# Nanobody substitutions against an archaeal ParE toxin

The site on ParE, the toxin of an archaeal parDE toxin-antitoxin system, mixes greasy and charged chemistry. A binder has to cover leucine and phenylalanine side chains while accommodating nearby acids, bases and exposed backbone.

Target sequence: MFALQLSRTAQRALDKLPPNIARKIFTHLEELKRDPYRPRPLVDIAPVAGSENMYRLRVGKLRVEYEVDEKINIIKLLKIFSKKRKSDYR

Starting nanobody: QVQLQESGGGLVQPGGSLRLSCAASGLIDDILSMSWYRQAPGKERELVATTSFLTDSTQYADSVKGRFTISRDNAKNTVSLQMNSLKPEDTAVYYCNLQAFRSSRFRQYWGQGTQVTVSS

Folding the sequences together gives this model.
């Protein structure tokens, strides 16, 4: 089982979101805490290329990058961003 | 300002029971979770039990599964930790932790801790 922490960058991005969108993200994050490694409903995740402990969670058009620290059972949110540029999908 | 107050700690014999309580006061728009942590002398603080207010799930550290039960009082923003079959290794300061968001801002709060001592 894991607890959440937010980087300053992730907190700032979260601050800019409408409250209903933030609530949706946290619904997914509360499920993520049960097992941050296994894809499942509400947990649409993939590893970040080139990293051993970084992952990306998809919530609609938003992406949450996180890392897992098993030593202290923490999921640290690193950044929250949207996939909106055509170049990001080519 | 949100404040957390733990209560219910004390001295108990091995095999005994205690019930901890943590009450949150102040304005808290959306609670995400409330959790119990503990820290034994010379050890790092560890997560013991957690309950999600969004998904209603509960989770426990392997060392306390089947002995400890986290529960909540929805009307009072209060969680309790029923601790049964206590062992000397459960001796620690127990801390309440609350995670919430308020207008999209993530917040975390800690209580001052309550001592649990399991000894003959």
């Amino acid at each position: 089982m894991f607890a959440l922490q937010l980087s300053r960058t992730a907190q700032r991005a979260l601050d800019k979101l409408p409250p209903n969108i933030a609530r949706k993200i946290f619904t997914h994050l509360e499920e993520l805490k049960r097992d941050p490694y296994r894809p499942r409903p509400l947990v649409d995740i993939a590893p970040v290329a080139g990293s051993e402990n970084m992952y990306r969670l998809r919530v609609g058009k938003l992406r949450v990058e996180y890392e897992v620290d098993e030593k202290i059972n923490i999921i640290k949110l690193l950044k929250i961003f949207s996939k909106k540029r055509k170049s990001d999908y080519r | 300002q949100v404040q957390l107050q733990e209560s219910g700690g004390g001295l108990v014999q091995p095999g005994g029971s205690l019930r901890l309580s943590c009450a949150a006061s102040g304005l808290i728009d959306d609670i995400l979770s409330m959790s119990w942590y503990r820290q034994a002398p010379g050890k790092e603080r560890e997560l013991v039990a957690t309950t999600s207010f969004l998904t209603d799930s509960t989770q426990y550290a392997d060392s306390v599964k089947g002995r400890f039960t986290i529960s909540r009082d929805n009307a009072k923003n209060t969680v309790s930790l029923q601790m049964n079959s206590l062992k000397p290794e459960d001796t620690a300061v127990y801390y309440c932790n609350l995670q919430a968001f308020r207008s999209s801002r993530f917040r975390q709060y800690w209580g001052q801790g309550t001592q649990v001592t399991v000894s003959s």

Numbering runs sequentially along each chain, without an antibody scheme. All structures and binding effects here are a model's estimates, and none has been measured. Substitutions are always in the binder and are judged against the baseline, the best design so far.

1. D30W+Q59V+F101V+S104Y. In the starting design, D30 forms a salt bridge with target R23, while Q59 lies against the target's M1 and R34, F101 against its R23 and F26, and S104 against its D15 and L17 backbone. Carrying these substitutions, the binder is predicted to attach far less firmly. No reliable pose emerges, and the four effects cannot be separated.

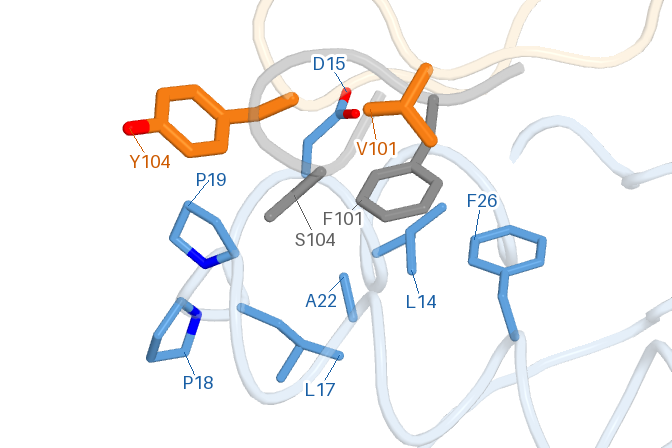
S104Y and F101V laid onto the earlier pose near target D15, L17 and F26, with old side chains gray, new ones orange and target residues blue. The close-ups each come from a single predicted structure, whose polar contacts are dashed; some don't hold up in repeat predictions, and the text doesn't count them.

2. D30Q+T50P+L54G+F101V. Besides D30 and F101, this alters two CDR2 residues: T50, which rests on target M1, and L54, on target F26 and E30. Predicted binding goes down sharply, again without a dependable pose. Losing a charge and nonpolar bulk could contribute, as could backbone disruption by proline or glycine.

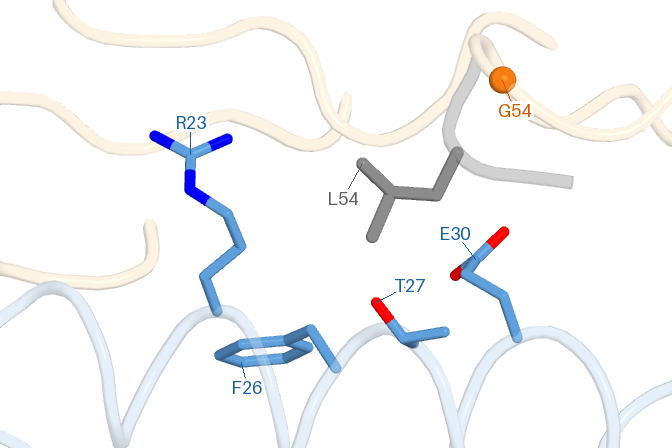
L54G laid onto the earlier pose near target R23, F26 and E30.

3. D30E. This lengthens the CDR1 acid paired with target R23 by one methylene. When introduced into this binder, it greatly impairs modelled binding. The charge is unchanged, and there is no trustworthy pose to explain the loss.

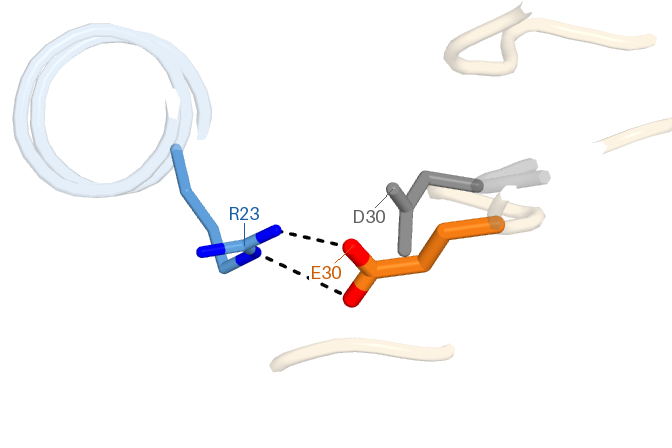
D30E beside target R23.

4. F106Y. In CDR3, F106 sits on target L6 and F26, and its backbone hydrogen-bonds to target Q11. With tyrosine here, the binder is expected to hold much less firmly. The model cannot place the variant with confidence, but a hydroxyl may be costly to bury in such greasy surroundings.

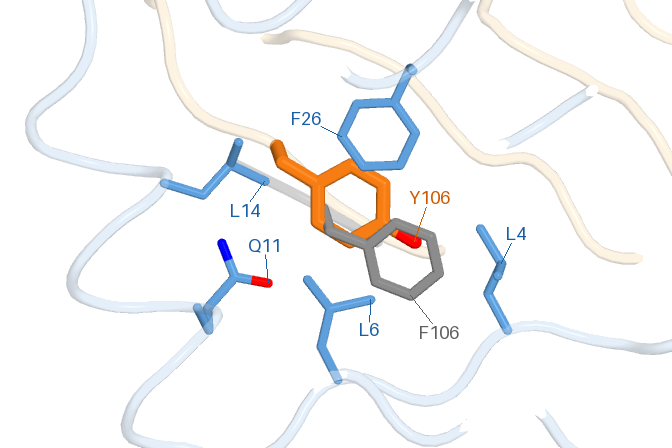
F106Y among target L4, L6, Q11, L14 and F26.

5. T58S. This removes a methyl group from a CDR2 residue with no steady target contact. Computed binding goes up. Serine makes no lasting contact either, so the interface does not explain the gain. T58S joins the baseline.

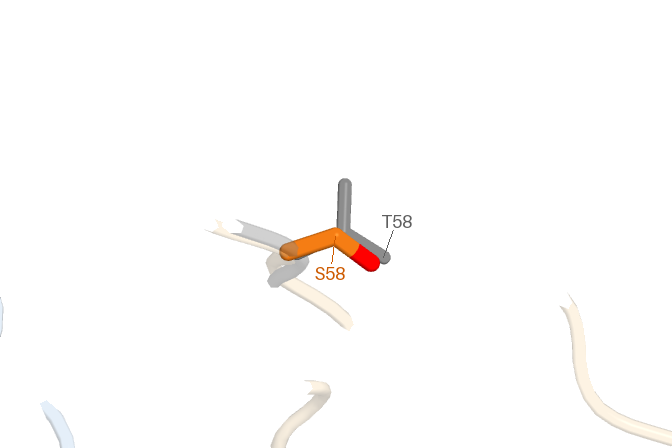
T58S, with no target residue close enough to be drawn.

6. S33D. In CDR1, S33 only grazes target E30 and K33. This substitution improves predicted binding and is carried forward. The aspartate forms a salt bridge with target K33, which may outweigh its nearness to the like-charged target E30. The wider interface changes too: framework Y37 gains a hydrogen bond to target Q5 and packs against target I74, while binder L54, Q59 and R105 lose contacts with target F26, R34 and D15, respectively.

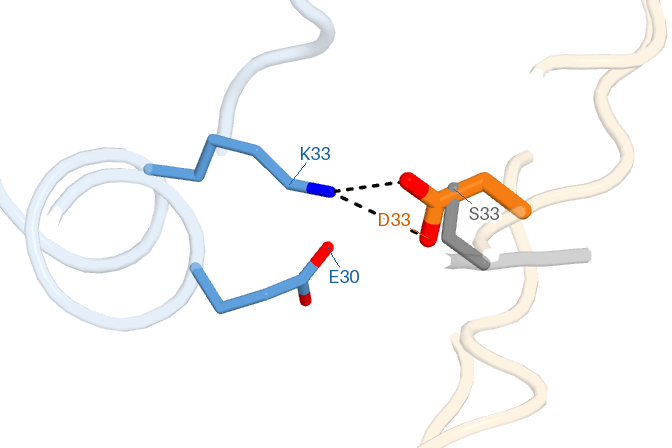
S33D beside target E30 and K33.

7. F106Y. In the current baseline, F106 nestles against target L6, L14 and F26 and retains its backbone bond to target Q11. Carrying tyrosine, the binder is predicted to attach less firmly. Y106 keeps all these contacts, and binder D29 and Q108 gain bonds to target R23 and the target L4 backbone. The likely cost is again a polar hydroxyl in a nonpolar patch.

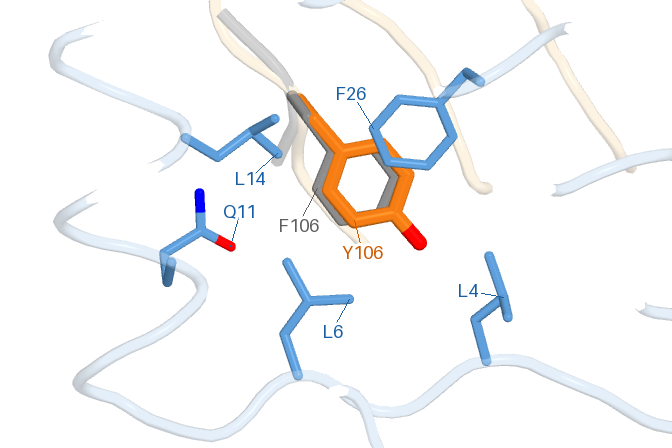
F106Y among target L6, Q11, L14 and F26.

8. S57T+F101W+R102V+S103R. F101 covers target A22, R23 and F26, S57 brushes target R34, and R102 and S103 have no steady partners. Modelled binding goes up, and all four substitutions enter the baseline. W101 covers the same residues with a larger ring, while T57, V102 and R103 make no steady contact. Binder R105 gains hydrogen bonds to the backbone of target D15 and L17. Broader packing or a better-placed CDR3 could be responsible, but no single substitution can be credited.

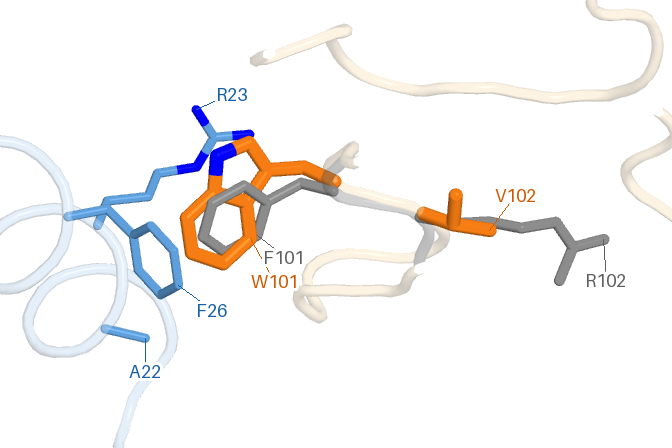
F101W and R102V near target A22, R23 and F26.

9. Q108F. The amide of Q108 hydrogen-bonds to target Q5. Introducing phenylalanine severely impairs predicted binding. The ring lies along target L4, Q5 and L6, but it cannot replace the hydrogen bond, and binder Y37 loses its own bond to Q5. Extra packing appears to be a poor trade for these polar contacts.

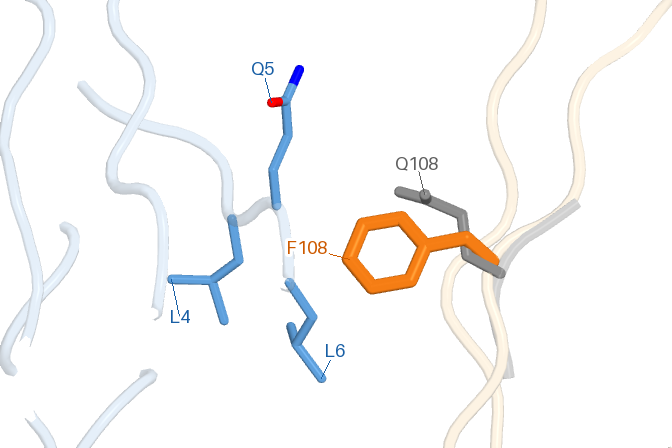
Q108F beside target L4, Q5 and L6.

10. L32I. In CDR1, L32 leans on target F26. With this isomer, the binder is expected to attach far less firmly. I32 still meets F26 and adds target E30, and CDR2 gains contacts, but binder Y37 lets go of target Q5 and I74. Branching nearer the backbone may reseat the binder at the framework's expense.

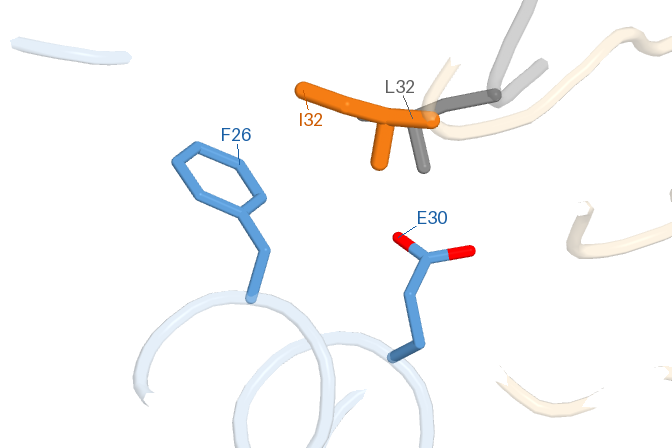
L32I beside target F26 and E30.

11. D30E. D30 still pairs with target R23 in this baseline. Predicted binding stays about where it was, and the baseline keeps aspartate. Glutamate preserves the salt bridge, so either acid seems to serve here. The contrast with variant 3 suggests that tolerance depends on the rest of the binder.

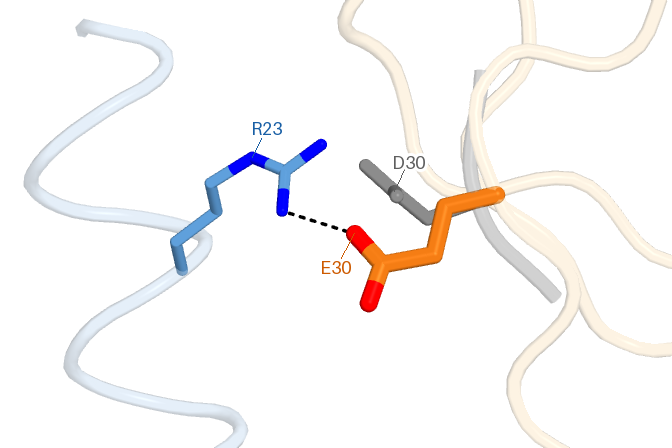
D30E beside target R23.

12. D33Y+S52Q+L54F+T57V. D33 bridges to target K33, S52 and L54 skim target E30, and T57 has no steady partner. Together these substitutions greatly impair computed binding. Y33 hydrogen-bonds to target E30 and K33, Q52 hardly reaches E30, and F54 and V57 find no steady contact. Binder L32 comes off target F26, and binder L47 off target F2. The added bulk may disturb this packing, though no substitution is isolated.

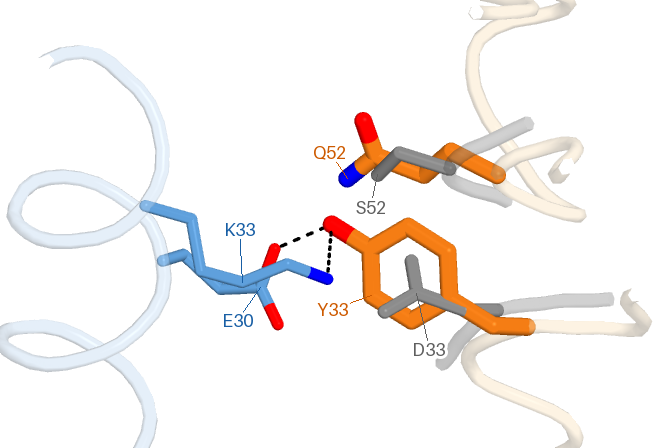
D33Y and S52Q near target E30 and K33.

13. L32F+W101R+F106Y+Q108N. L32, W101 and F106 all touch target F26, and Q108 bonds to target Q5. Carrying this set, the binder is predicted to hold less firmly. The pose shifts: F32 packs against target R23 and F26, Y106 moves its backbone bond from target Q11 to D15, and R101 makes only glancing contacts. Neither N108 nor binder Y37 holds target Q5. Any of these changes may contribute.

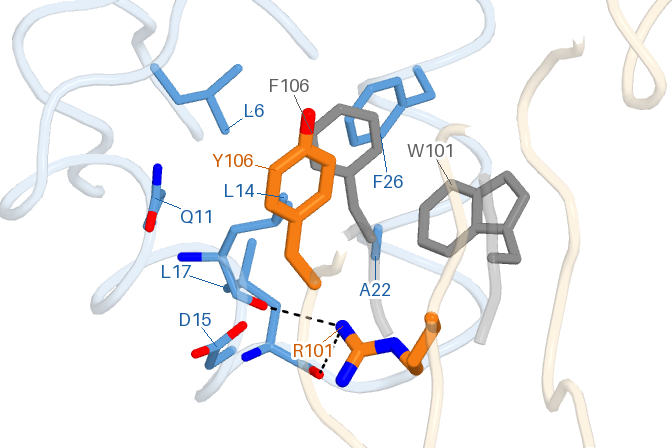
F106Y and W101R near target L6, L14, D15 and F26.

14. D30E+D33S+W101F+S104G. D30 and D33 pair with target R23 and K33, W101 covers target A22, R23 and F26, and S104 rests on target P19. Expected binding goes down. The R23 bridge survives and F101 keeps the tryptophan's partners, but the K33 bridge is gone and G104 scarcely meets P19. Framework E46 and L47 also lose their contacts with target I72. Since D30E alone is about neutral in this baseline, the other three are likelier causes.

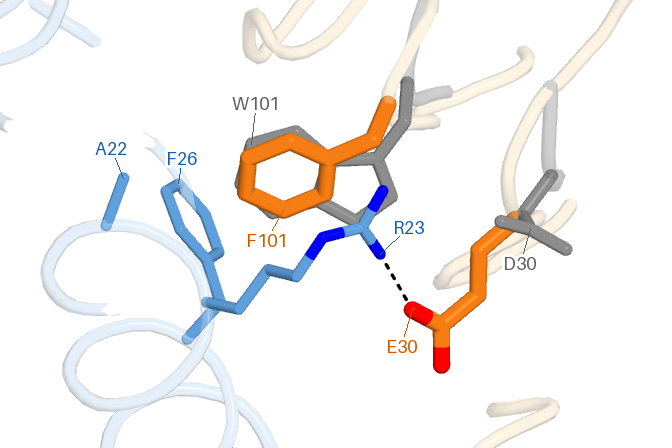
W101F and D30E near target A22, R23 and F26.

15. D30E+L32F+D33N+R105K. D30 and D33 hold their salt bridges, L32 touches target F26, and R105 bonds to the backbone of target D15 and L17. This combination has little effect on predicted binding and is not adopted. The R23 bridge persists, N33 only grazes target K33, K105 keeps just its D15 contacts, and binder E46 and L47 release target I72. In return, F32 spreads across target L4, F26 and E30, and binder T55 hydrogen-bonds to target E30. Gains and losses may cancel.

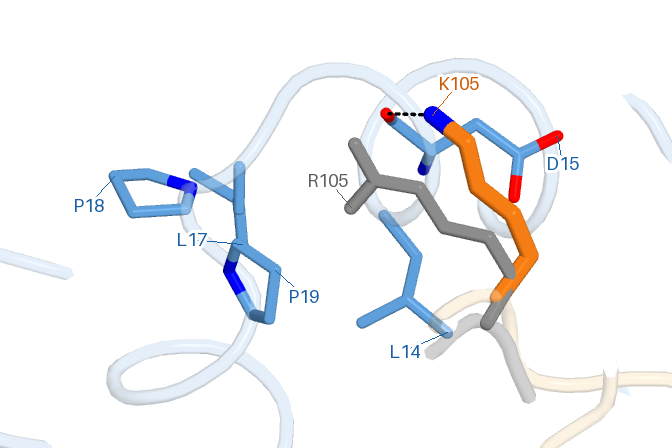
R105K near target D15, L17 and P19.

16. W101R. The indole of W101 lies across target A22, R23 and F26. With arginine in its place, the binder is predicted to attach far less firmly. No reliable pose is found. Plausibly, the patch suffers both from losing a broad aromatic face and from gaining a positive charge near target R23.

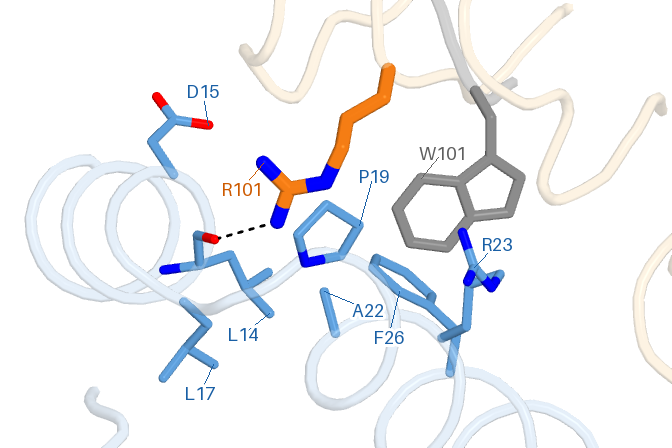
W101R near target A22, R23 and F26.

17. Q99F. In CDR3, Q99 hydrogen-bonds to the backbone of target L4. Modelled binding drops steeply. F99 packs against target L4 and L6 but forfeits that bond, while binder Y37 loses target Q5 and binder L47 loses target M1 and N73. As at position 108, this strand seems to need a polar partner more than an added ring.

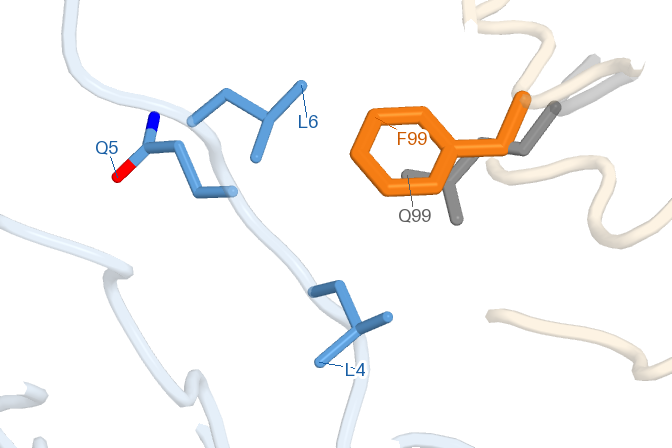
Q99F beside target L4, Q5 and L6.

The best design is variant 8, which carries S33D+S57T+T58S+F101W+R102V+S103R. It has a confidently modelled interface and is predicted to bind far better than the starting nanobody.

Final sequence: QVQLQESGGGLVQPGGSLRLSCAASGLIDDILDMSWYRQAPGKERELVATTSFLTDTSQYADSVKGRFTISRDNAKNTVSLQMNSLKPEDTAVYYCNLQAWVRSRFRQYWGQGTQVTVSS

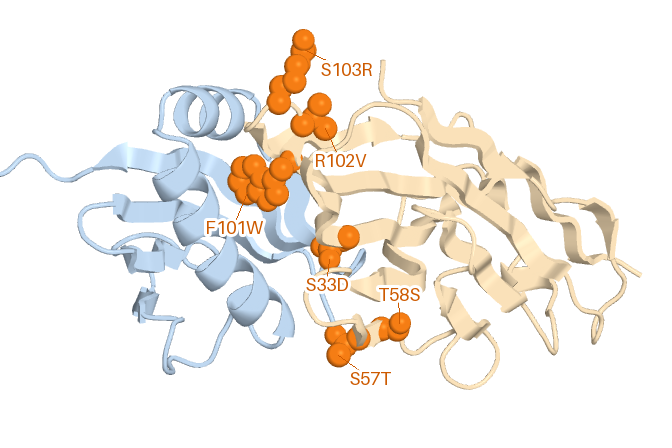
The final complex, with the target pale blue, the binder pale orange and side chains that differ from the start as orange spheres.

The predictions favor a binder that covers target F26 and its neighbors with nonpolar side chains: phenylalanine at 106, a large aromatic at 101 and leucine at 32, where phenylalanine is tolerated in one combination. Along the target's N-terminal strand, they favor the glutamines at 99 and 108, which hydrogen-bond to its L4 backbone and Q5. Framework Y37 and L47 support this edge, and every variant reported to lose the bond from Y37 to target Q5 has weaker predicted binding.

At the rim, the model favors an acid at binder position 30 facing target R23 and aspartate at 33 facing target K33, although the latter bridge can apparently be compensated for. Binder R105 and R107 engage the region around target D15 in the best design, but neither is tested alone. The predictions argue against tyrosine at 106, arginine at 101, isoleucine at 32 and phenylalanine in place of either glutamine, even where the new side chain touches more of the target.